# A minibinder interface with Paraglomus 6135_t:CDS:1

The target is the protein 6135_t:CDS:1 from Paraglomus, or possibly one domain of it. Its site combines a tryptophan-bearing loop, a serine–threonine–valine loop with accessible backbone groups, and aromatic and polar side chains on adjoining helices.

Target sequence: MSVAAREFVERKIAENAVILFVKNWCPYCRRAEATINNLVDQYEKVDLAKMPEGEPEGSDIQEYLYQKTKQSTVPNIFIRQQHIGGNDRLQELVANKSIQKILEKL

Starting minibinder, 93 residues: DNIFDYYAKILKKKMLNYLKEAEKKGKMTPIKRKWLKYLSKLTEKQLAKFLKAFAKNSKKSAKEIAKSPKLQEDFLDYIFQMYERGEHKKIIN

Computed backbone of the complex, before any changes:
């Protein structure tokens, strides 16, 4: 387990009301981003496939997220430090109109 | 598709070797173990179908993927992501 990955993830979740961990080549990530962009004015995105030099490896972040959430897939979505899940869960919350209640706590 | 069949053969060998070396070096992780599991289930022809889909989604050629260890890790994870969603059968059929 990478300590750098843990510290990076926990800081990002703490600092951002809406954050998605994604991979740019994943179509489910693109769908989730489009959905989130229609719901909020701003959100944070961490592209695990394009991590900058000096930051943790995307694979280490993915392994930590799996340990933390038991979700190994992308997108991996957090709203107000709560683990929402992936794209399927996000779309479900939109369709049953539960997402606005989650967002209103912002 | 001859180009994807050609590079799928090369890539299967390279990616299996990468994962086996990671195991020898004590660098296997839960997700990498699943990468190995899913890669091991694929024929070269099935891997070629995954390669074609990944090339489209990543906007990278089969040749670029075959030359880049980073893109090979991305390709392993793409296969894994499709398996974990049950979407793999749509690709290999």
């Amino acid at each position: 387990m990478s300590v750098a990955a843990r510290e990076f993830v926990e800081r990002k979740i703490a600092e951002n009301a809406v954050i998605l961990f994604v991979k740019n080549w994943c179509p489910y990530c693109r769908r989730a981003e489009a959905t989130i962009n229609n719901l909020v004015d701003q959100y944070e995105k961490v592209d695990l496939a394009k991590m900058p030099e000096g930051e943790p490896e995307g694979s280490d972040i993915q392994e930590y997220l799996y340990q933390k959430t038991k979700q190994s897939t992308v997108p991996n979505i957090f709203i107000r430090q709560q683990h929402i899940g992936g794209n399927d869960r996000l779309q479900e919350l939109v369709a049953n109109k539960s997402i606005q209640k989650i967002l209103e706590k912002l | 598709d001859n180009i994807f069949d050609y590079y799928a053969k090369i890539l299967k060998k390279k990616m299996l070797n990468y994962l086996k070396e990671a195991e020898k070096k004590g660098k296997m992780t839960p997700i990498k173990r699943k990468w190995l599991k899913y890669l091991s289930k694929l024929t070269e022809k099935q891997l070629a179908k995954f390669l074609k889909a990944f090339a489209k989604n990543s906007k990278k050629s089969a040749k670029e993927i075959a030359k880049s260890p980073k893109l090979q890790e991305d390709f392993l994870d793409y296969i894994f992501q499709m398996y974990e969603r049950g979407e793999h059968k749509k690709i290999i059929n």

All structures and outcomes here are computed predictions rather than measurements, and real binding may differ.

In the starting design, binder helix 5 supplies most of the interface, meeting target Lys23, Trp25, Tyr28, Gln62 and the Ser72–Val74 loop. Binder helix 2 lies against target Gln62, Glu63 and Tyr66, while helix 3 reaches target Trp25 and Arg30. All mutations are in the binder. Each variant is made from and compared with the template, the best design up to that point.

## Helix 5 and its surroundings

The variant p.Asp74Phe + p.Arg85Phe is predicted to weaken binding greatly. Binder Phe74 keeps the contact with target Trp25 and adds target Ala49. Binder Arg85 lies against target Tyr28 and hydrogen bonds to the target Val74 backbone, whereas Phe85, with no side-chain donor, meets only target Thr73. Binder Gln81 also loses contacts, so the cost may extend beyond the mutated positions.

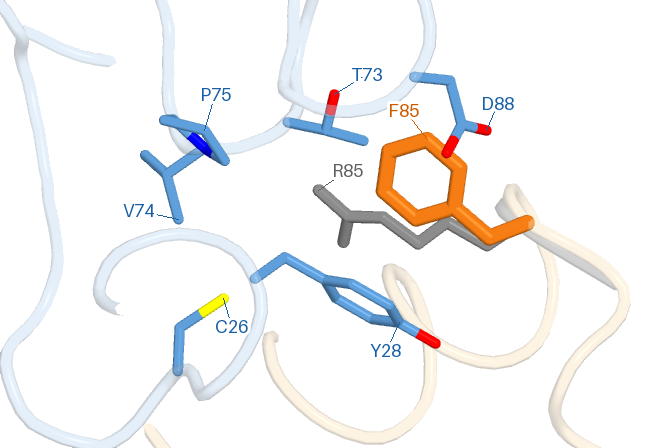
Binder p.Arg85Phe is shown with the old side chain in gray, the new one in orange, and target residues including Tyr28, Thr73 and Val74 in blue. Throughout, dashed lines are the polar contacts of just the one model drawn; the description keeps to bonds found in a majority of the models.

The variant p.Lys20Asp + p.Arg85His is predicted to strengthen binding, and it becomes the template. Binder position 20, in helix 1, has no lasting target contact before or after. Binder His85 preserves arginine's interactions with target Tyr28 and Val74, plausibly because imidazole offers both a flat face and hydrogen bonding. Binder Lys34 gains a hydrogen bond to target Ser72, and binder Asn57 now meets target Trp25. Neither mutation can be credited alone.

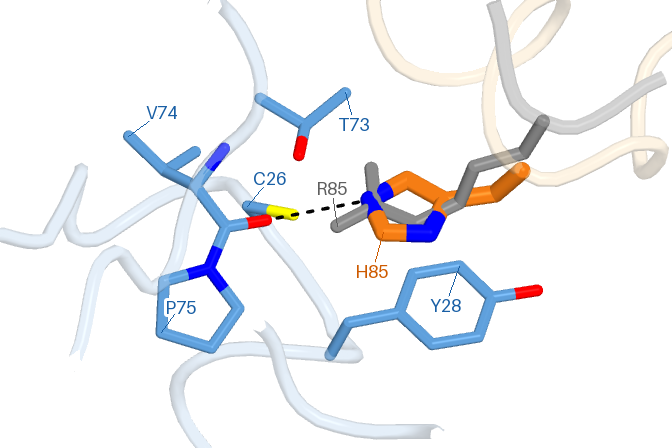
Binder p.Arg85His is shown with target Tyr28, Thr73 and Val74.

For p.Asp77Ser + p.Phe80Ile, the predicted effect is strongly negative. Binder Asp77 forms a salt bridge with target Lys23 and a hydrogen bond with target Gln62. Serine still reaches the lysine and target Trp25, but gives up the charge pairing and the glutamine bond. Binder Ile80 only grazes target Ser72, where phenylalanine rests. Either loss could matter.

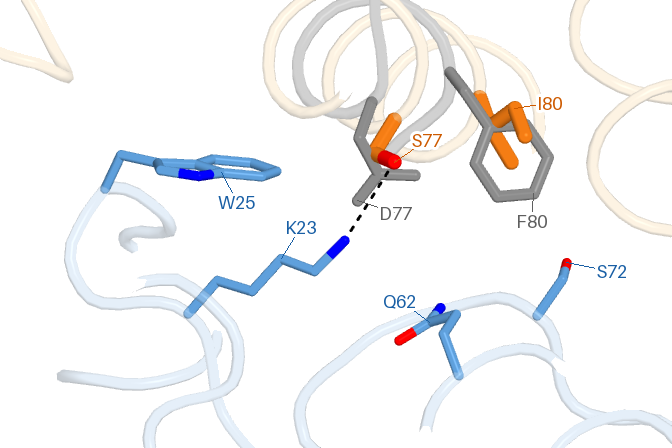
Binder p.Asp77Ser + p.Phe80Ile appears with target Lys23, Trp25, Gln62 and Ser72.

The pair p.Lys34Met + p.Tyr78Phe is predicted to be tolerated, with no clear gain, and is not carried forward. In helix 2, binder Met34 stays against target Tyr66 but lacks lysine's hydrogen bond to target Ser72. Binder Phe78 meets target Trp25 as tyrosine does. Both the lysine bond and the tyrosine hydroxyl therefore seem dispensable.

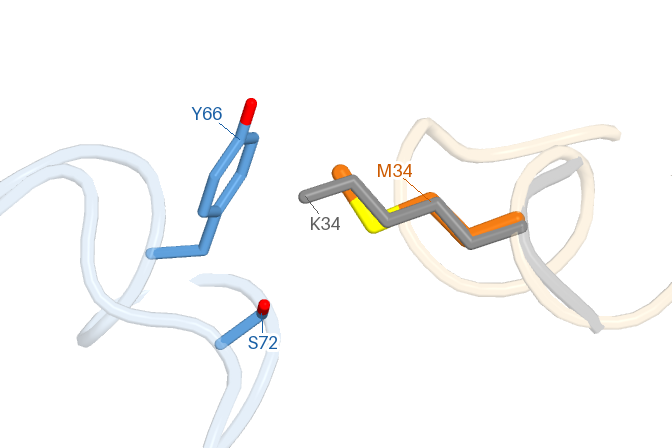
Binder p.Lys34Met is drawn beside target Tyr66 and Ser72.

## The middle of helix 5

Combining p.Tyr78Leu + p.Gln81Asp is expected to hurt severely. In the template, binder Tyr78 contacts target Trp25, while binder Gln81 nestles among target Trp25, Thr73 and Val74 and hydrogen bonds to the backbone of target Ser72 and Val74. The variant cannot be placed reliably, so its contacts are unknown. Losing an aromatic ring, or replacing an enclosed amide with a shorter, charged group, could be responsible.

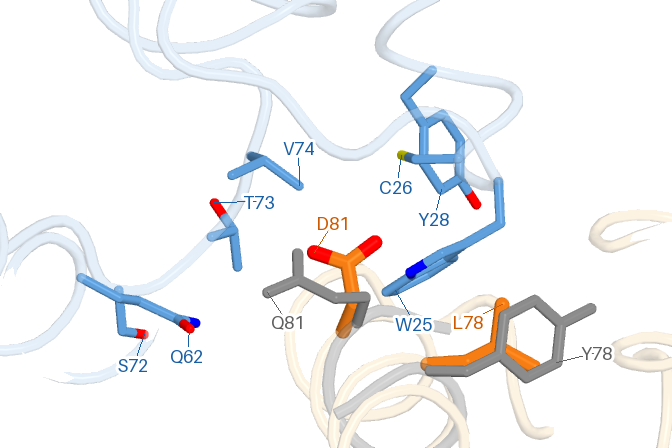
Binder p.Tyr78Leu + p.Gln81Asp is shown with target Trp25, Ser72, Thr73 and Val74.

The variant p.Ile31Leu + p.Gln81His is predicted to impair binding markedly. Binder Leu31, in helix 2, retains target Gln62 but loses target Glu63 and Ser72. Binder His81 keeps glutamine's packing partners and the bond to target Val74, yet misses the target Ser72 backbone. Binder His85 loses its own backbone bond. A rigid ring may be unable to bridge the loop as glutamine does.

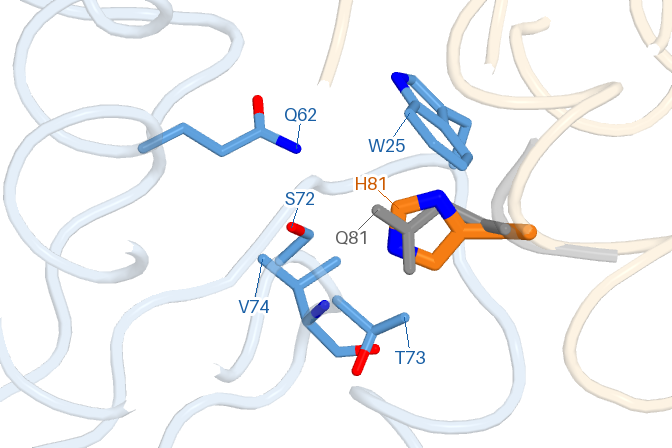
Binder p.Gln81His appears among target Trp25, Ser72, Thr73 and Val74.

Together, p.Lys34Leu + p.Gln81Asn are predicted to be highly damaging. Binder Leu34 leaves target Tyr66 and merely brushes target Ser72. Binder Asn81 still bonds to target Val74 but no longer reaches target Trp25 or Ser72, and binder His85 again loses its backbone bond. Asparagine carries the same amide on a shorter chain, which suggests that reach matters here.

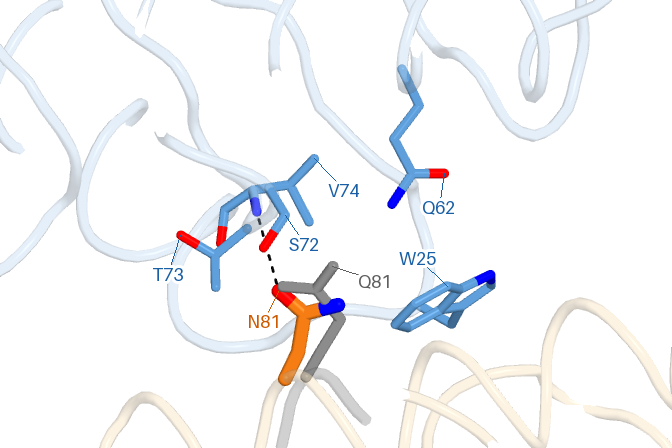
Binder p.Gln81Asn is drawn with target Trp25 and Ser72–Val74.

With p.Asp74Met + p.Phe80Thr, binding is predicted to weaken sharply. Binder Met74 trades target Trp25 for target Ala49, and the small Thr80 makes no persistent contact in place of phenylalanine's with target Ser72. Binder Asp77 also parts from target Trp25, so poorer enclosure of the tryptophan may contribute.

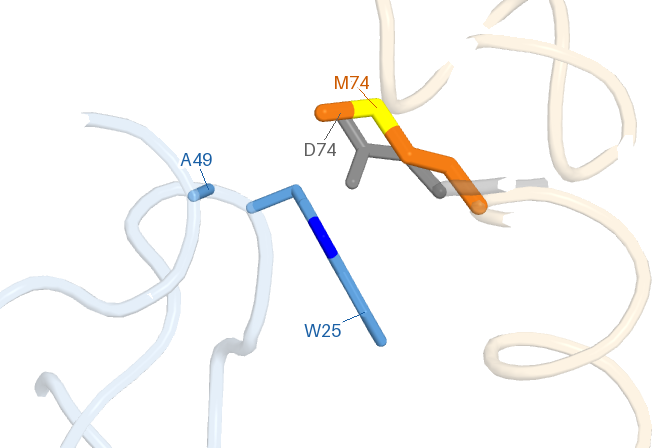
Binder p.Asp74Met is shown beside target Trp25 and Ala49.

The predicted effect of p.Tyr78Ile + p.Gln81His is heavily negative. No dependable bound arrangement emerges, so new contacts cannot explain the result. The mutations remove both a ring facing target Trp25 and the amide spanning the target Ser72–Val74 backbone, and their effects cannot be separated.

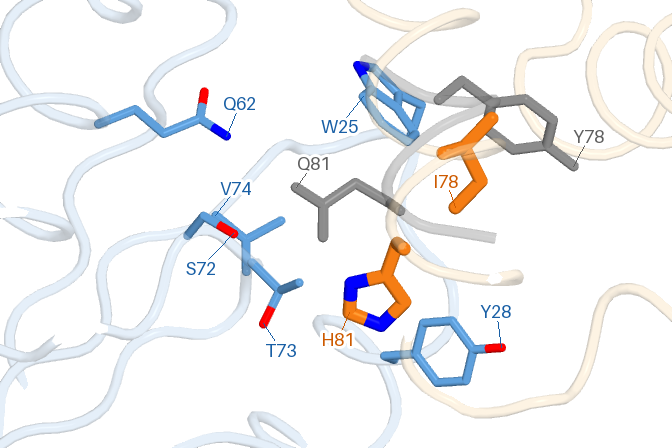
Binder p.Tyr78Ile + p.Gln81His appears with target Trp25, Tyr28 and Ser72–Val74.

## Helix 2 and the flanks of helix 5

The variant p.Ile31Leu + p.Lys70Arg is expected to hurt. Binder Leu31 keeps isoleucine's interactions with target Gln62 and Glu63 but loses target Ser72. In helix 5, binder Lys70 only skims target Ala49, whereas Arg70 forms a salt bridge with target Glu57. Isoleucine's branching may fit better than leucine's, and a peripheral salt bridge may offer little compensation.

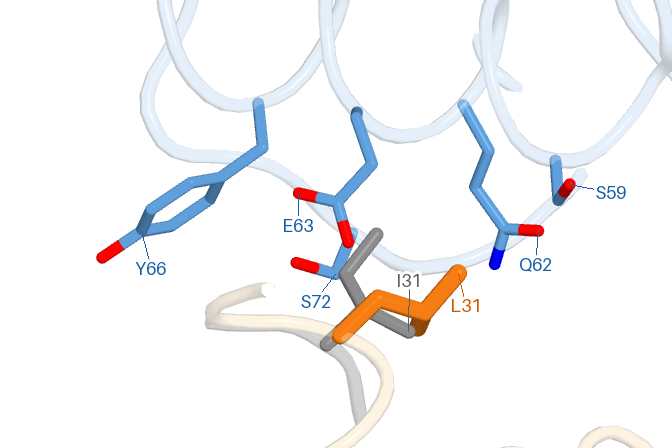
Binder p.Ile31Leu is drawn with target Gln62, Glu63, Tyr66 and Ser72.

For p.Lys32Met + p.Glu84Gln, the predicted effect is neutral, and the template stays as it is. Either side chain at binder position 32 has only marginal contact with target Glu63. Binder Gln84 rests against target Thr73 just as glutamate does, suggesting that neither original charge is essential.

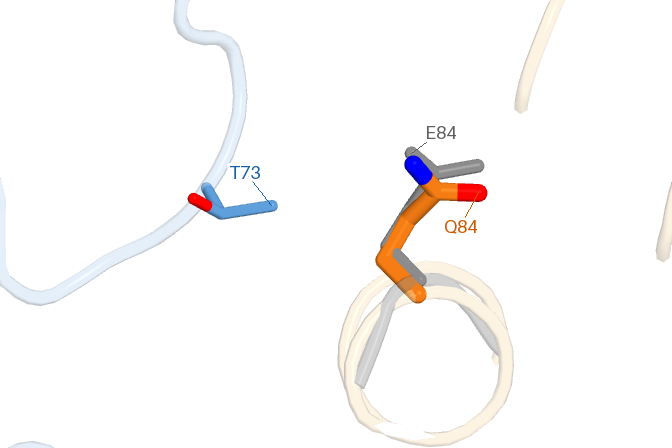
Binder p.Glu84Gln is shown next to target Thr73.

The pair p.Asp74Pro + p.Phe80Tyr is predicted to be severely damaging. Binder Asp74 and Phe80 contact target Trp25 and Ser72, respectively, but the variant's placement is too uncertain to assign new contacts. Proline lacks a backbone amide hydrogen and could distort helix 5, while the added tyrosine hydroxyl might be hard to accommodate.

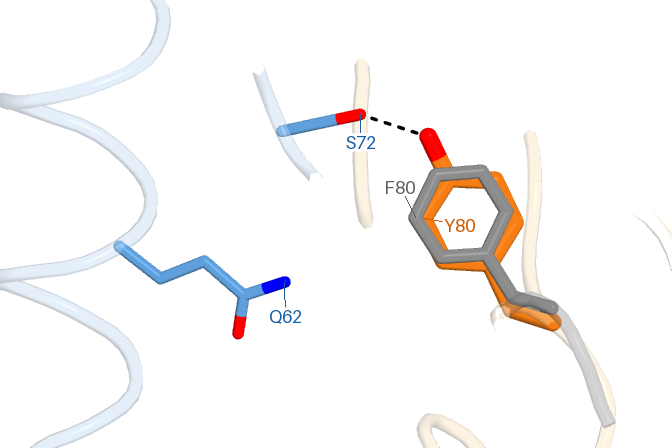
Binder p.Phe80Tyr appears beside target Gln62 and Ser72.

Introducing p.Asp74Pro + p.Phe80Leu is predicted to impair binding greatly. Binder Leu80 maintains the contact with target Ser72, but Pro74 has no stable partner, and binder Asn57 also loses target Trp25. This points toward disruption around the tryptophan, although leucine may share the cost.

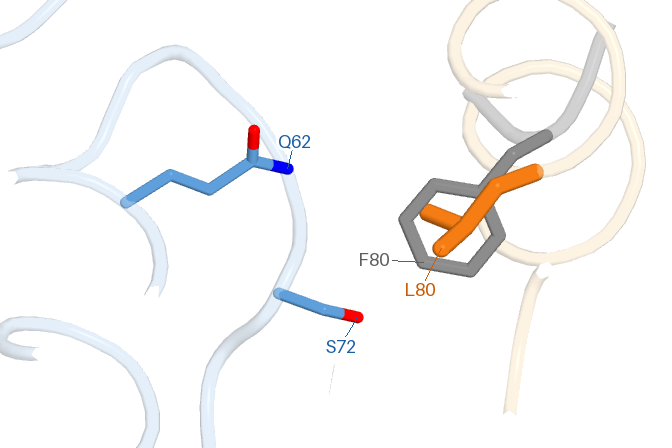
Binder p.Phe80Leu is drawn with target Gln62 and Ser72.

The variant p.Pro30Arg + p.Tyr78Met is expected to hurt substantially. Binder Arg30 keeps proline's contact with target Tyr66, adding a salt bridge to target Glu63 and a hydrogen bond to target Ser72. However, binder Thr29 and the binder Ile31 backbone lose their hydrogen bonds to that glutamate. Binder Met78 still meets target Trp25, though without a ring. The new bonds may come at the expense of a better arrangement at the start of helix 2.

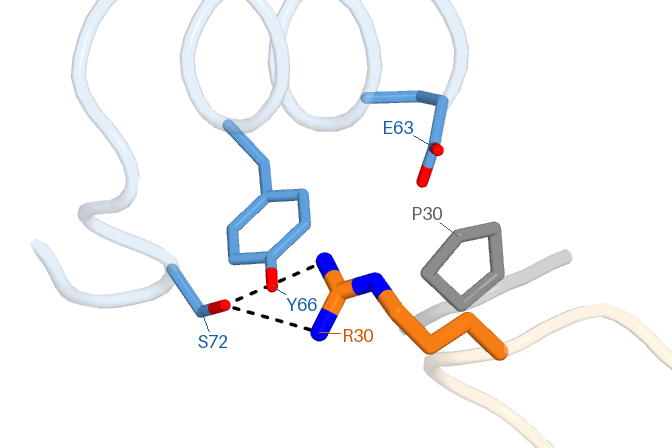
Binder p.Pro30Arg is shown with target Glu63, Tyr66 and Ser72.

## Around target Trp25 and Tyr28

A large negative effect is predicted for p.Asp77Val + p.Gln81Asn. The modelled complex is too uncertain for its contacts to be read. Chemically, valine cannot reproduce binder Asp77's polar bonds to target Lys23 and Gln62, and asparagine shortens the side chain that reaches the target loop backbone.

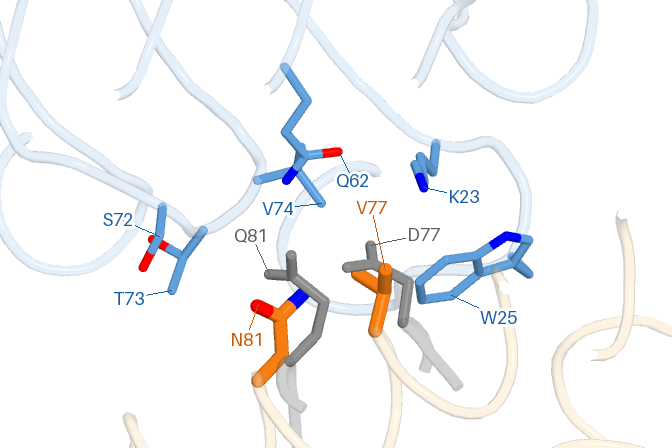
Binder p.Asp77Val + p.Gln81Asn appears with target Lys23, Trp25, Gln62 and Ser72–Val74.

The combination p.Phe54Leu + p.Asp74Asn is predicted to weaken binding considerably. Binder Leu54, in helix 3, remains against target Trp25, but Asn74 makes only glancing contact with it and with target Ala49. Binder Asn57 loses the tryptophan, and binder Met82 loses target Tyr28. Even these conservative mutations appear to loosen the fit around the target's aromatic rings.

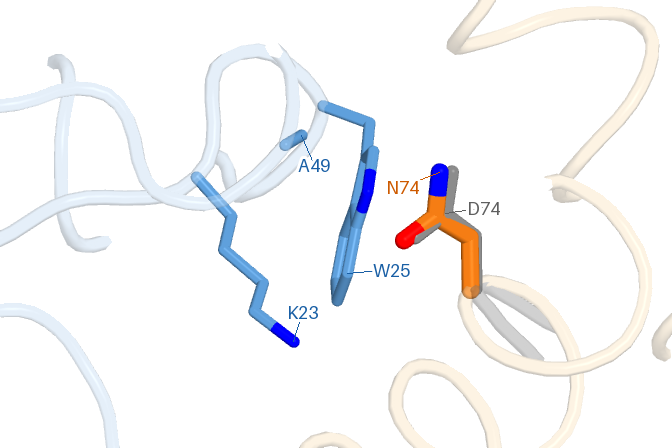
Binder p.Asp74Asn is drawn near target Lys23, Trp25 and Ala49.

For p.Asp74Met + p.Glu87Trp, binding is predicted to be severely impaired. In the template, binder Asp74 adjoins target Trp25, and binder Glu87, in helix 6, touches and hydrogen bonds to target Tyr28. The variant has no trustworthy binding geometry, so crowding by the larger side chains is only a possibility.

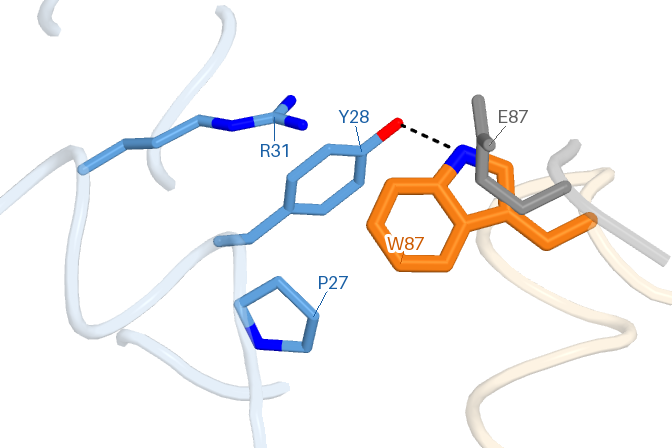
Binder p.Glu87Trp is shown with target Pro27, Tyr28 and Arg31.

The variant p.Asp74Tyr + p.Tyr78Phe is predicted to be very damaging. Binder Tyr74 leaves target Trp25 to lie against target Ala49 and bond to its backbone, while binder Phe78 retains the tryptophan. Binder Ile31 and Lys34 lose hydrogen bonds, and binder Asn57 parts from target Trp25. Since Phe78 is tolerated in an earlier variant, position 74 is the likelier cause.

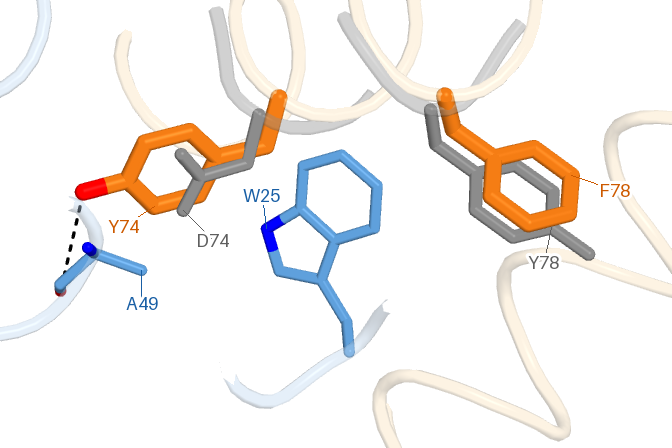
Binder p.Asp74Tyr + p.Tyr78Phe appears beside target Trp25 and Ala49.

The variant p.Tyr78Phe + p.Glu87Ala is predicted to be advantageous, and both mutations are kept. Binder Phe78 preserves the contact with target Trp25, and binder Ala87 stays against target Tyr28 without glutamate's hydrogen bond. These contacts do not explain the gain. Removing polar groups may lower the cost of shedding water, but neither mutation is tested alone.

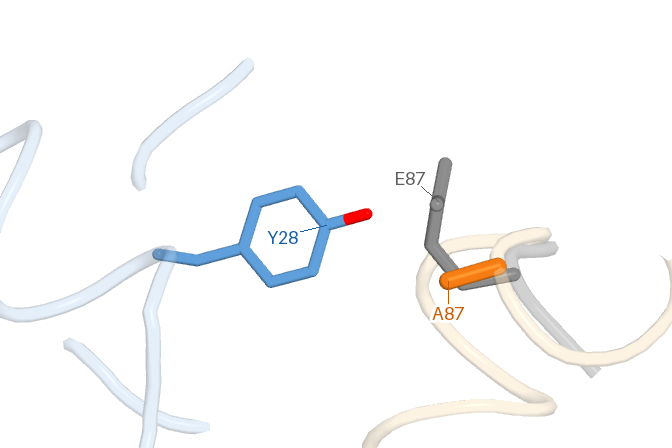
Binder p.Glu87Ala is drawn next to target Tyr28.

## The interface as a whole

The best design overall carries p.Lys20Asp + p.Tyr78Phe + p.Arg85His + p.Glu87Ala. It is predicted to bind better than the starting design, and its interface is modelled with confidence.

Final sequence: DNIFDYYAKILKKKMLNYLDEAEKKGKMTPIKRKWLKYLSKLTEKQLAKFLKAFAKNSKKSAKEIAKSPKLQEDFLDFIFQMYEHGAHKKIIN

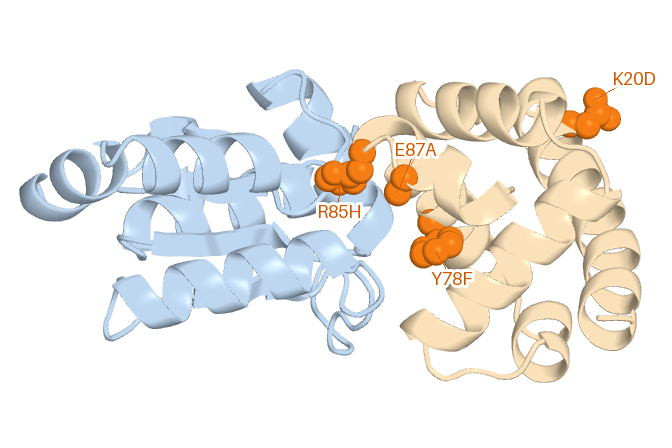
The final complex shows the target in pale blue and the binder in pale orange, with side chains that differ from the start as orange spheres.

The predictions favor a binder that surrounds target Trp25 while hydrogen bonding to the target Ser72–Val74 backbone, although paired mutations make each positional preference an inference. Helix 5 carries most of this interface. There, binder Gln81 supplies an amide with sufficient reach, Asp77 pairs with target Lys23, Phe80 covers target Ser72, and Asp74 borders the tryptophan. Aromatic rings are favored at binder positions 54 and 78, with no hydroxyl needed at 78.

Near target Tyr28, the favored arrangement has binder Met82, a hydrogen-bonding side chain such as histidine at 85, and a small residue at 87. Binder Thr29, Pro30 and Ile31 are best retained against target Glu63 and its neighbours, whereas binder positions 32, 34 and 84 allow some latitude.

The predictions disfavor variants that replace binder Asp74, Asp77, Phe80 or Gln81, or remove the ring at 78. They also caution against gaining a salt bridge or a contact with target Ala49 at the cost of the existing fit.